Q: The target is a BON domain-containing protein from Bacteroidota, possibly just one domain of it.

Target sequence: MVDHSKNSLPPGEQEDRRIEEEIKRKLNAITTWDATGIKVKVKHRTVLLTGSVADSKALEQSVLVVFTVKGLKLIDNKISIRKEGIASIISHLASDIEAMTDDKDKDKDQ

Starting minibinder, 66 residues: SLESFFFRVYQKVQYNEKYNRKLREVFYERDPAAMRRMLREAREDGIISDEDYRELRRDLERALRA

Structure prediction before any mutation:
Amino acid sequence: MVDHSKNSLPPGEQEDRRIEEEIKRKLNAITTWDATGIKVKVKHRTVLLTGSVADSKALEQSVLVVFTVKGLKLIDNKISIRKEGIASIISHLASDIEAMTDDKDKDKDQ
Amino acid sequence: SLESFFFRVYQKVQYNEKYNRKLREVFYERDPAAMRRMLREAREDGIISDEDYRELRRDLERALRA
């Protein structure tokens, strides 16, 4: 590897890339909860977490995983919690009701 | 739990570089005295309110009783 190829990459971008890949590796190793909905970006040693997780425990764990990675300055958590509990149940129930009254929605003029 | 405690502290200090770093150092050390000192200092520095301090101390002591 020649010297000028290393000099063409700013040291800060190299460190940001290292932090990002380590976070992704740790998240991919998770087996106790679903981390697949999380997206990771790192700039200026600030970690941006976006996407979604199933519940508040998963949200907590997402941030704590990042705690274990060295070299970062800040963690900006923008992960949302998917509201699949009650909302998902209500949606499935509503779908079942529609299937029973498919051709004629007798309740649409309520 | 200690994990919920650290997450709640993170929520209060997430945009403060000094305390974001302190929080992670204390998380790595897992020393209860360091945890208590961090909360006290954050209150003294005005980073967390007295109310936040009381709530976080309660969470911490509860988690440490496990």
């Amino acid at each position: 590897m020649v010297d000028h190829s290393k000099n063409s990459l700013p040291p800060g971008e190299q460190e940001d890339r290292r932090i990002e890949e380590e976070i992704k590796r740790k998240l991919n190793a998770i087996t106790t909860w679903d981390a697949t909905g999380i997206k990771v970006k790192v700039k200026h040693r600030t970690v941006l977490l976006t996407g979604s997780v199933a519940d508040s425990k998963a949200l907590e764990q997402s941030v704590l995983v990042v705690f274990t990675v060295k070299g970062l300055k800040l963690i900006d958590n923008k992960i949302s919690i998917r509201k699949e509990g009650i909302a998902s149940i209500i949606s499935h129930l509503a779908s079942d009701i529609e299937a029973m009254t498919d051709d004629k929605d007798k309740d649409k003029d309520q | 739990s200690l994990e919920s405690f650290f997450f709640r502290v993170y929520q209060k200090v997430q945009y403060n570089e000094k305390y974001n770093r302190k929080l992670r150092e204390v998380f790595y050390e897992r020393d209860p005295a360091a945890m208590r000192r961090m909360l006290r200092e954050a209150r003294e520095d005005g980073i967390i309110s007295d109310e936040d301090y009381r709530e976080l101390r309660r969470d911490l002591e509860r988690a440490l009783r496990a």

How does this design sit on the target?

A: The structures and outcomes here all come from computation, and no affinity is measured. Two binder helices lie across a target helix and its neighboring loop and strand.

On the binder's first helix, E3 and S4 hydrogen-bond to target Q61 and E60, F6 touches target F67, and F7 covers target L59, E60 and V63. Y10 rests against target V63 and F67 and hydrogen-bonds to the strand backbone at I75 and N77.

On the second helix, E17 and N20 meet target L74, while L23, R24 and F27 gather around target F67. R24 also hydrogen-bonds to the target's loop backbone at L72 and K73.

Q: Each step mutates the parent, the best design so far. What does Y10R do?

A: The predicted effect is strongly negative. Y10 bridges the target's helix and strand, and with arginine the binder cannot be placed reliably. A flexible, charged chain is probably a poor substitute for a ring against target V63, F67 and I75.

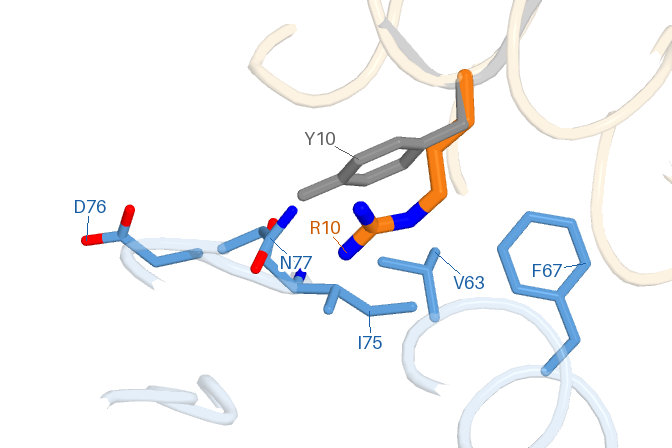
Y10R laid onto the parent's pose near target V63, F67, I75 and N77, with the old side chain gray, the new one orange and target residues blue. Throughout, dashed lines are the polar contacts of just the one model drawn; the text follows the consensus of the predictions, so the two can differ.

Q: What about F27L, on the second helix?

A: Its predicted effect is negative. F27 lies against target L64 and F67, which leucine only grazes. Binder N20 picks up contact with target F67, but that apparently does not compensate for the lost ring.

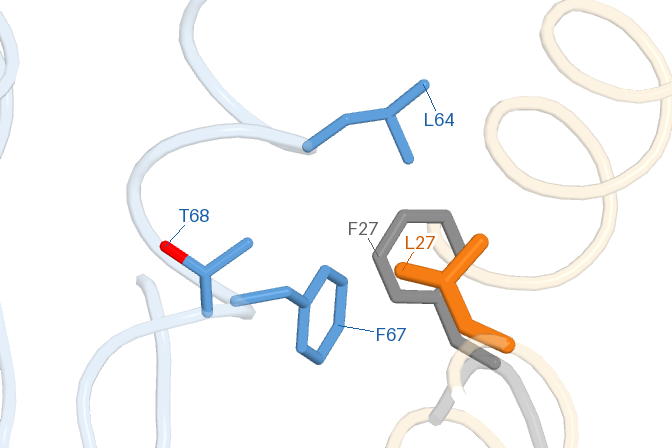
F27L beside target L64, F67 and T68.

Q: And F27M?

A: This has a negative predicted effect too. Methionine keeps contact with target L64 and F67, and binder N20 again reaches target F67. The contacts alone do not explain the loss, though a flat ring may suit this patch better than a flexible chain.

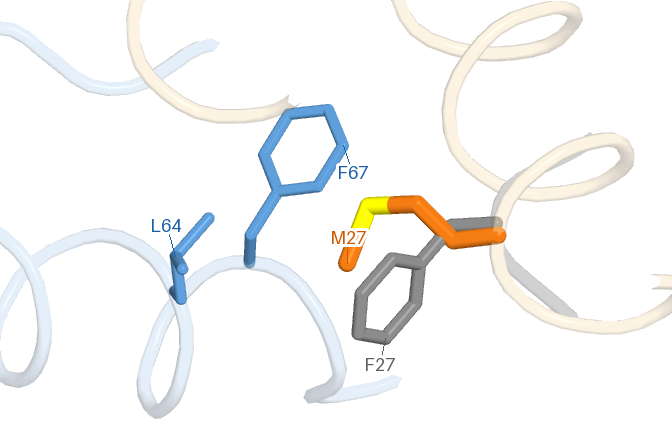
F27M near target L64 and F67, with the old binder laid onto the new pose.

Q: What happens with F7I and L23I?

A: Together they have a strongly negative predicted effect. F7 covers target L59, E60 and V63, and L23 touches target F67, but the variant has no dependable pose. Isoleucine branches close to the backbone and may fit either helical site poorly; the two mutations cannot be separated here.

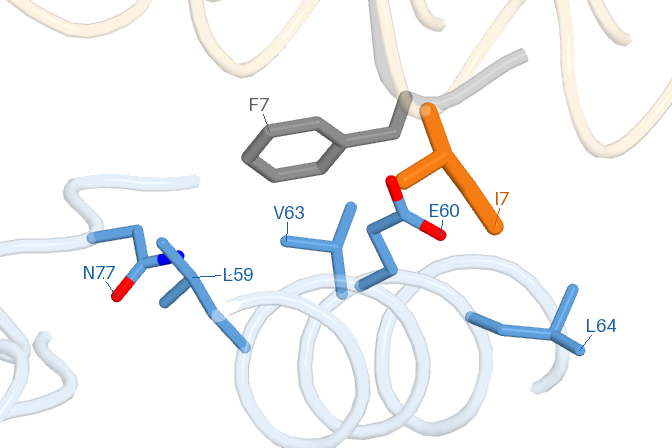
F7I near target L59, E60 and V63.

Q: How do E3D and Y15K fare?

A: The predicted effect is positive, and this becomes the parent. The shorter D3 keeps E3's hydrogen bond to target Q61 and its contact with target L64. In the binder's loop, K15 only brushes target L74, as Y15 does. These unchanged contacts do not reveal why the pair helps.

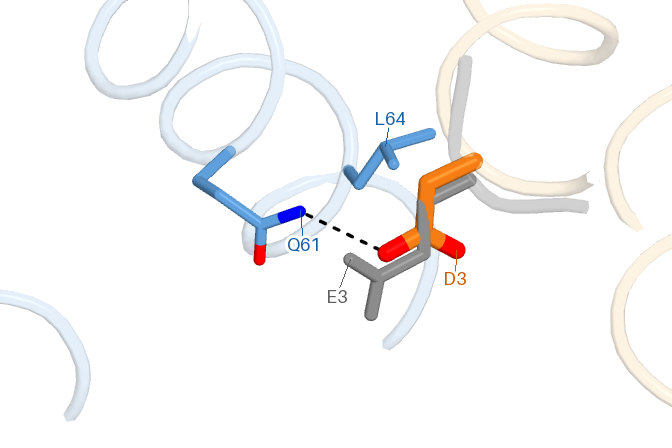
E3D beside target Q61 and L64.

Q: What does F27M do in this parent?

A: Again the predicted effect is negative. Methionine still reaches target L64 and F67, so the result in both parents suggests that shape matters here, beyond simply being hydrophobic.

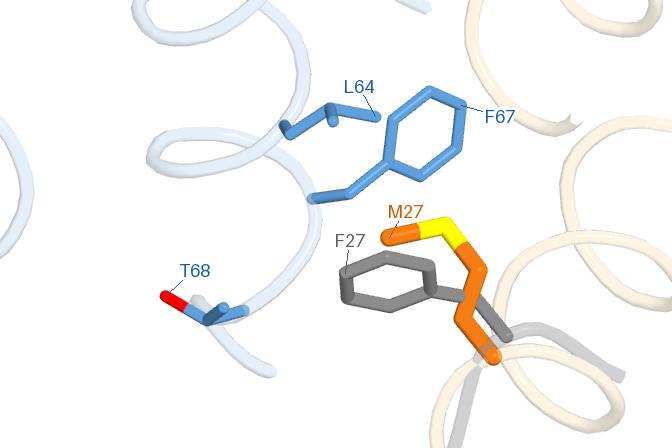
F27M near target L64, F67 and T68.

Q: And Y10R with Y28L?

A: The pair's predicted effect is strongly negative. No reliable pose emerges. Binder Y28 has no consistent target contact, whereas Y10 ties the target's helix to its strand. Y10R does similar damage alone, so it is probably enough to explain this.

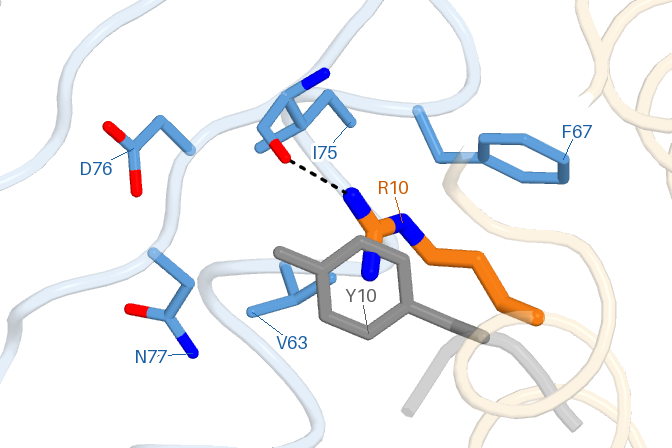
Y10R near target V63, F67, I75 and N77.

Q: What comes of Y10F and R24Y?

A: They give a strongly negative predicted effect. F10 keeps the ring contacts but lacks the hydroxyl, and the hydrogen bonds to the target backbone at I75 and N77 disappear. Y24 touches target F67, L72 and I75 but loses R24's bond to the L72 backbone. Those bonds seem to matter, though neither mutation is isolated.

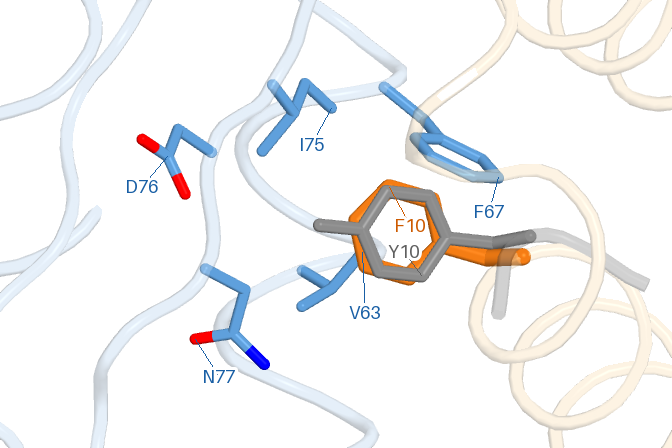
Y10F beside target V63, F67, I75 and N77.

Q: How about F7Y and Q14R?

A: Here the predicted effect is positive, and both are carried forward. Y7 stays against target E60 and V63 but loses F7's contact with target L59. In the binder's loop, Q14 skims target L74, I75 and N77, while R14 skims L74, I75 and D76. Arginine could be attracted to that aspartate, but the contact is faint and the credit cannot be assigned.

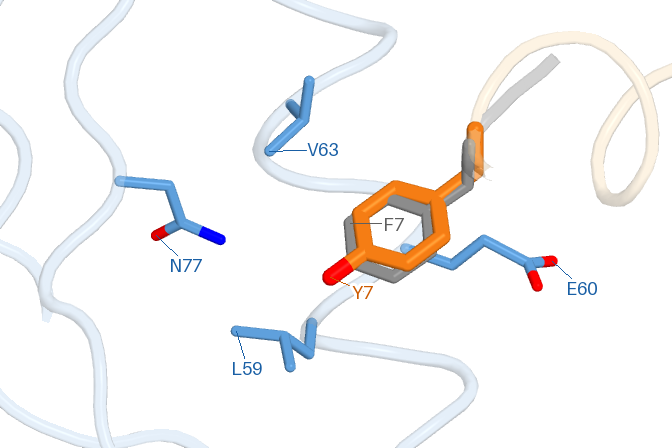
F7Y near target L59, E60 and V63.

Q: What does N20Q change?

A: It has a positive predicted effect and joins the parent. N20 touches target L74; the longer glutamine also reaches target I75 and hydrogen-bonds to its backbone. Elsewhere, binder Y7 gains contact with target L59 and binder E17 leaves target L74. The extra reach probably helps by pairing the amide with the strand's backbone.

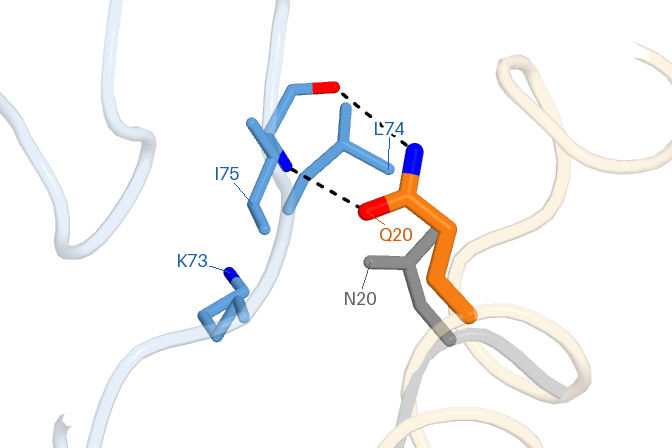
N20Q beside target K73, L74 and I75.

Q: And L23I with R24Q?

A: The predicted effect turns out strongly negative. I23 still touches target F67, Q24 still touches target F67 and L72, and binder E17 regains target L74. Missing is R24's bond to the target's L72 backbone, which glutamine may be too short to make. L23I could also contribute.

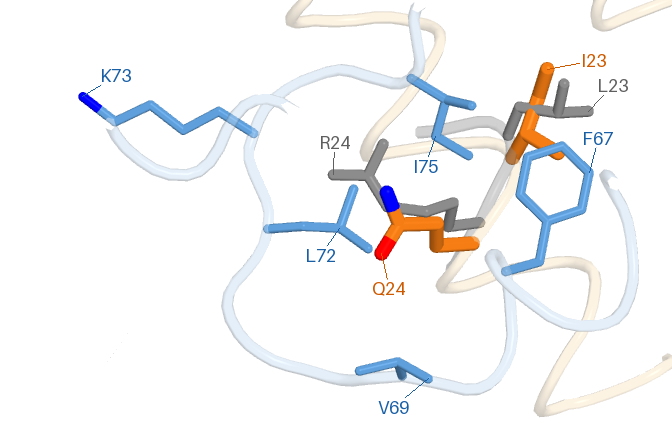
R24Q and L23I near target F67, L72 and I75.

Q: What about S4Y and R24Y?

A: For these, the predicted effect is strongly negative. Y4 only grazes target E60, losing serine's hydrogen bond. Y24 touches target L72 but loses both the backbone bond and target F67. Binder F6 gains contact with target F67, but D3's bond to target Q61 goes, as do Y7's contact with target L59 and Y10's with target I75. The bulky rings may be shifting the whole binder.

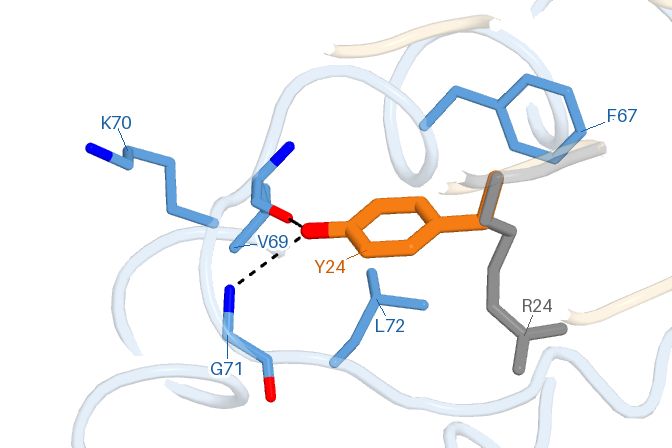
R24Y near target F67 and L72, with the old binder laid onto the new pose.

Q: How do Y10L and Q20R do?

A: Their predicted effect is strongly negative. The binder's position becomes uncertain. Both original residues hydrogen-bond to the target backbone at I75, and leucine's side chain cannot do so. Disturbing both grips on the strand is a plausible cause.

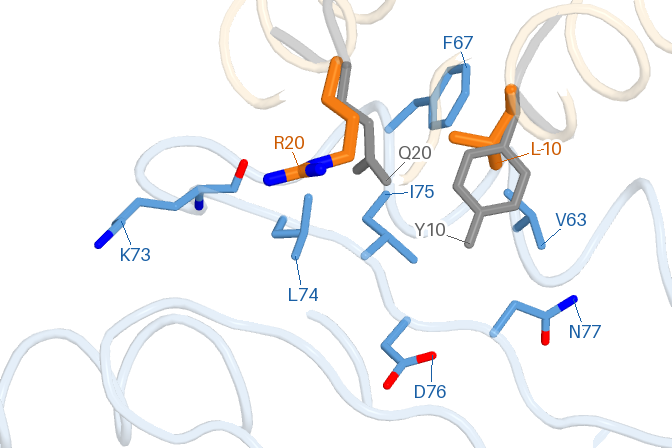
Y10L and Q20R laid onto the parent's pose near target V63, F67, I75 and N77.

Q: What happens with Y7H and F27H?

A: The predicted effect is roughly neutral, and the parent stays. H7 keeps target E60 and V63 but loses L59, while H27 keeps target F67 but loses L64. Histidine is smaller and more polar, yet still a flat aromatic ring, which may be what both sites need most.

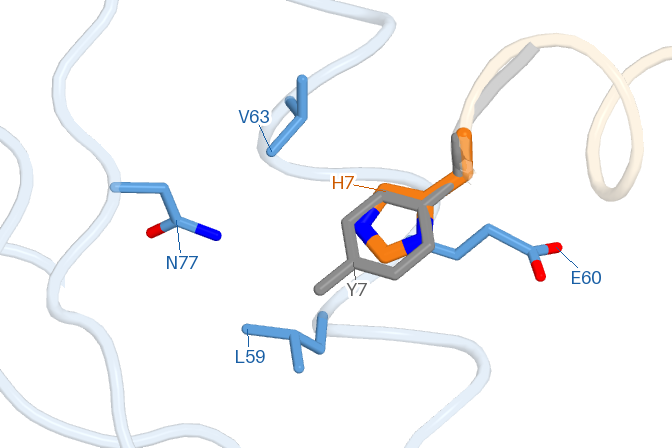
Y7H beside target L59, E60 and V63.

Q: And D3R with E17D?

A: That combination has a negative predicted effect. R3 still touches target L64 but loses the hydrogen bond to target Q61. E17 rests against target K73, whereas the shorter D17 only brushes target K73 and L74. Either loss could be responsible.

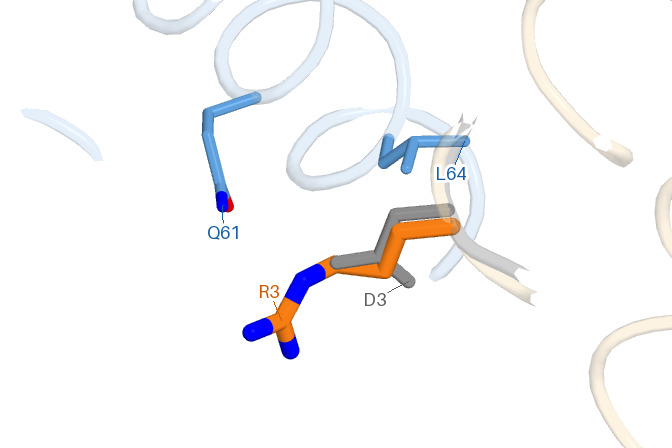
D3R near target Q61 and L64.

Q: What do D3T and Y7E do?

A: The predicted effect is strongly negative. T3 keeps target L64 but loses the bond to target Q61. E7 gives up the ring's contacts with target L59 and V63 and puts a negative charge beside target E60. Repulsion probably adds to the cost of those losses.

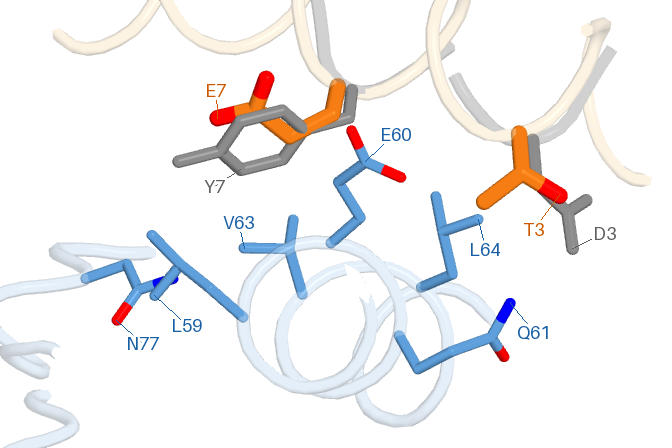
Y7E and D3T near target L59, E60, Q61 and V63.

Q: How about S4E and R24Y?

A: A strongly negative effect is predicted. E4 has a backbone-mediated hydrogen bond with target E60 but brings like charges together. Y24 keeps target F67 and loses target L72, backbone bond included. Binder Y28 gains target K70, while D3's bond to target Q61, Y7's contact with target L59 and Q20's side-chain contact with target I75 go. Both the repulsion and the lost loop bond may contribute.

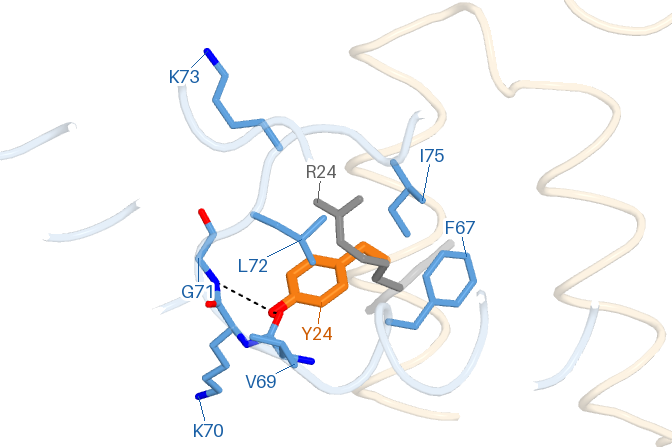
R24Y near target F67, K70 and L72.

Q: And Q20P with R24V?

A: This pair's predicted effect is strongly negative. No trustworthy pose is found. Neither new side chain can replace the hydrogen bonds to the target backbone at I75 and L72, and proline may also distort the binder's second helix.

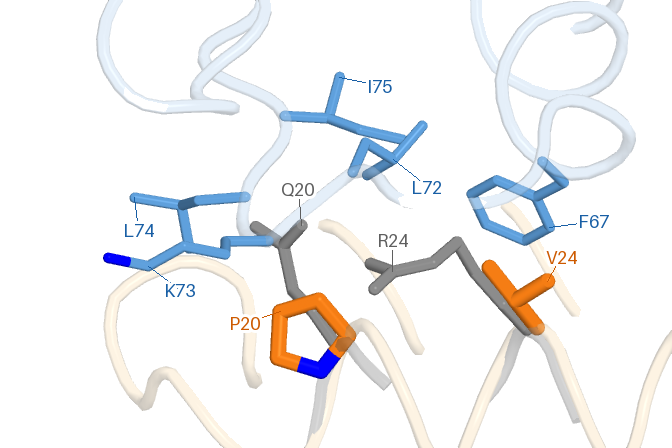
R24V and Q20P laid onto the parent's pose near target F67, L72, L74 and I75.

Q: Which design comes out best overall?

A: The one carrying E3D, F7Y, Q14R, Y15K and N20Q. It is predicted to be far better than the start, with a confidently modelled interface.

Final sequence: SLDSFFYRVYQKVRKNEKYQRKLREVFYERDPAAMRRMLREAREDGIISDEDYRELRRDLERALRA

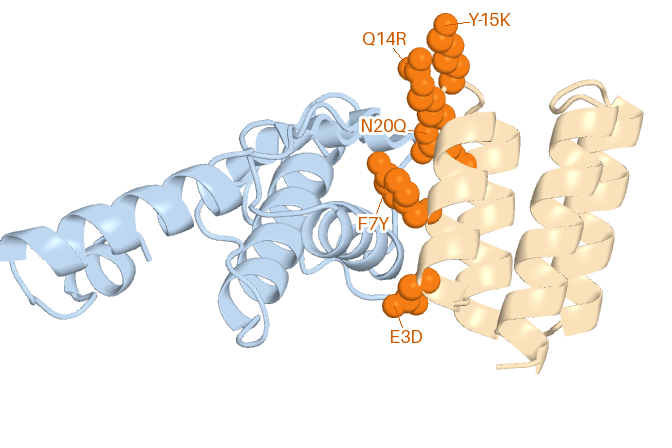
The whole final complex, with the target pale blue, the binder pale orange and side chains that differ from the start as orange spheres.

Q: So what does this target want from a binder?

A: The predictions favor hydrophobic contact along the target helix, combined with hydrogen bonds to the neighboring backbone. Binder Y10 supplies both, with its ring against target V63 and F67 and its bonds to target I75 and N77. Glutamine at binder position 20 adds a bond to target I75. Arginine at 24 holds the target loop at L72, and every replacement fares badly, although always alongside another mutation.

Aromatic rings are favored at binder positions 7 and 27, with histidine tolerated when placed at both, and leucine at 23 sits against target F67. At the edge, aspartate at 3 and serine at 4 supply bonds to target Q61 and E60.

The predictions argue against swapping those rings for aliphatic or charged chains, placing acidic residues beside target E60, and giving up backbone hydrogen bonds for nonpolar contact alone.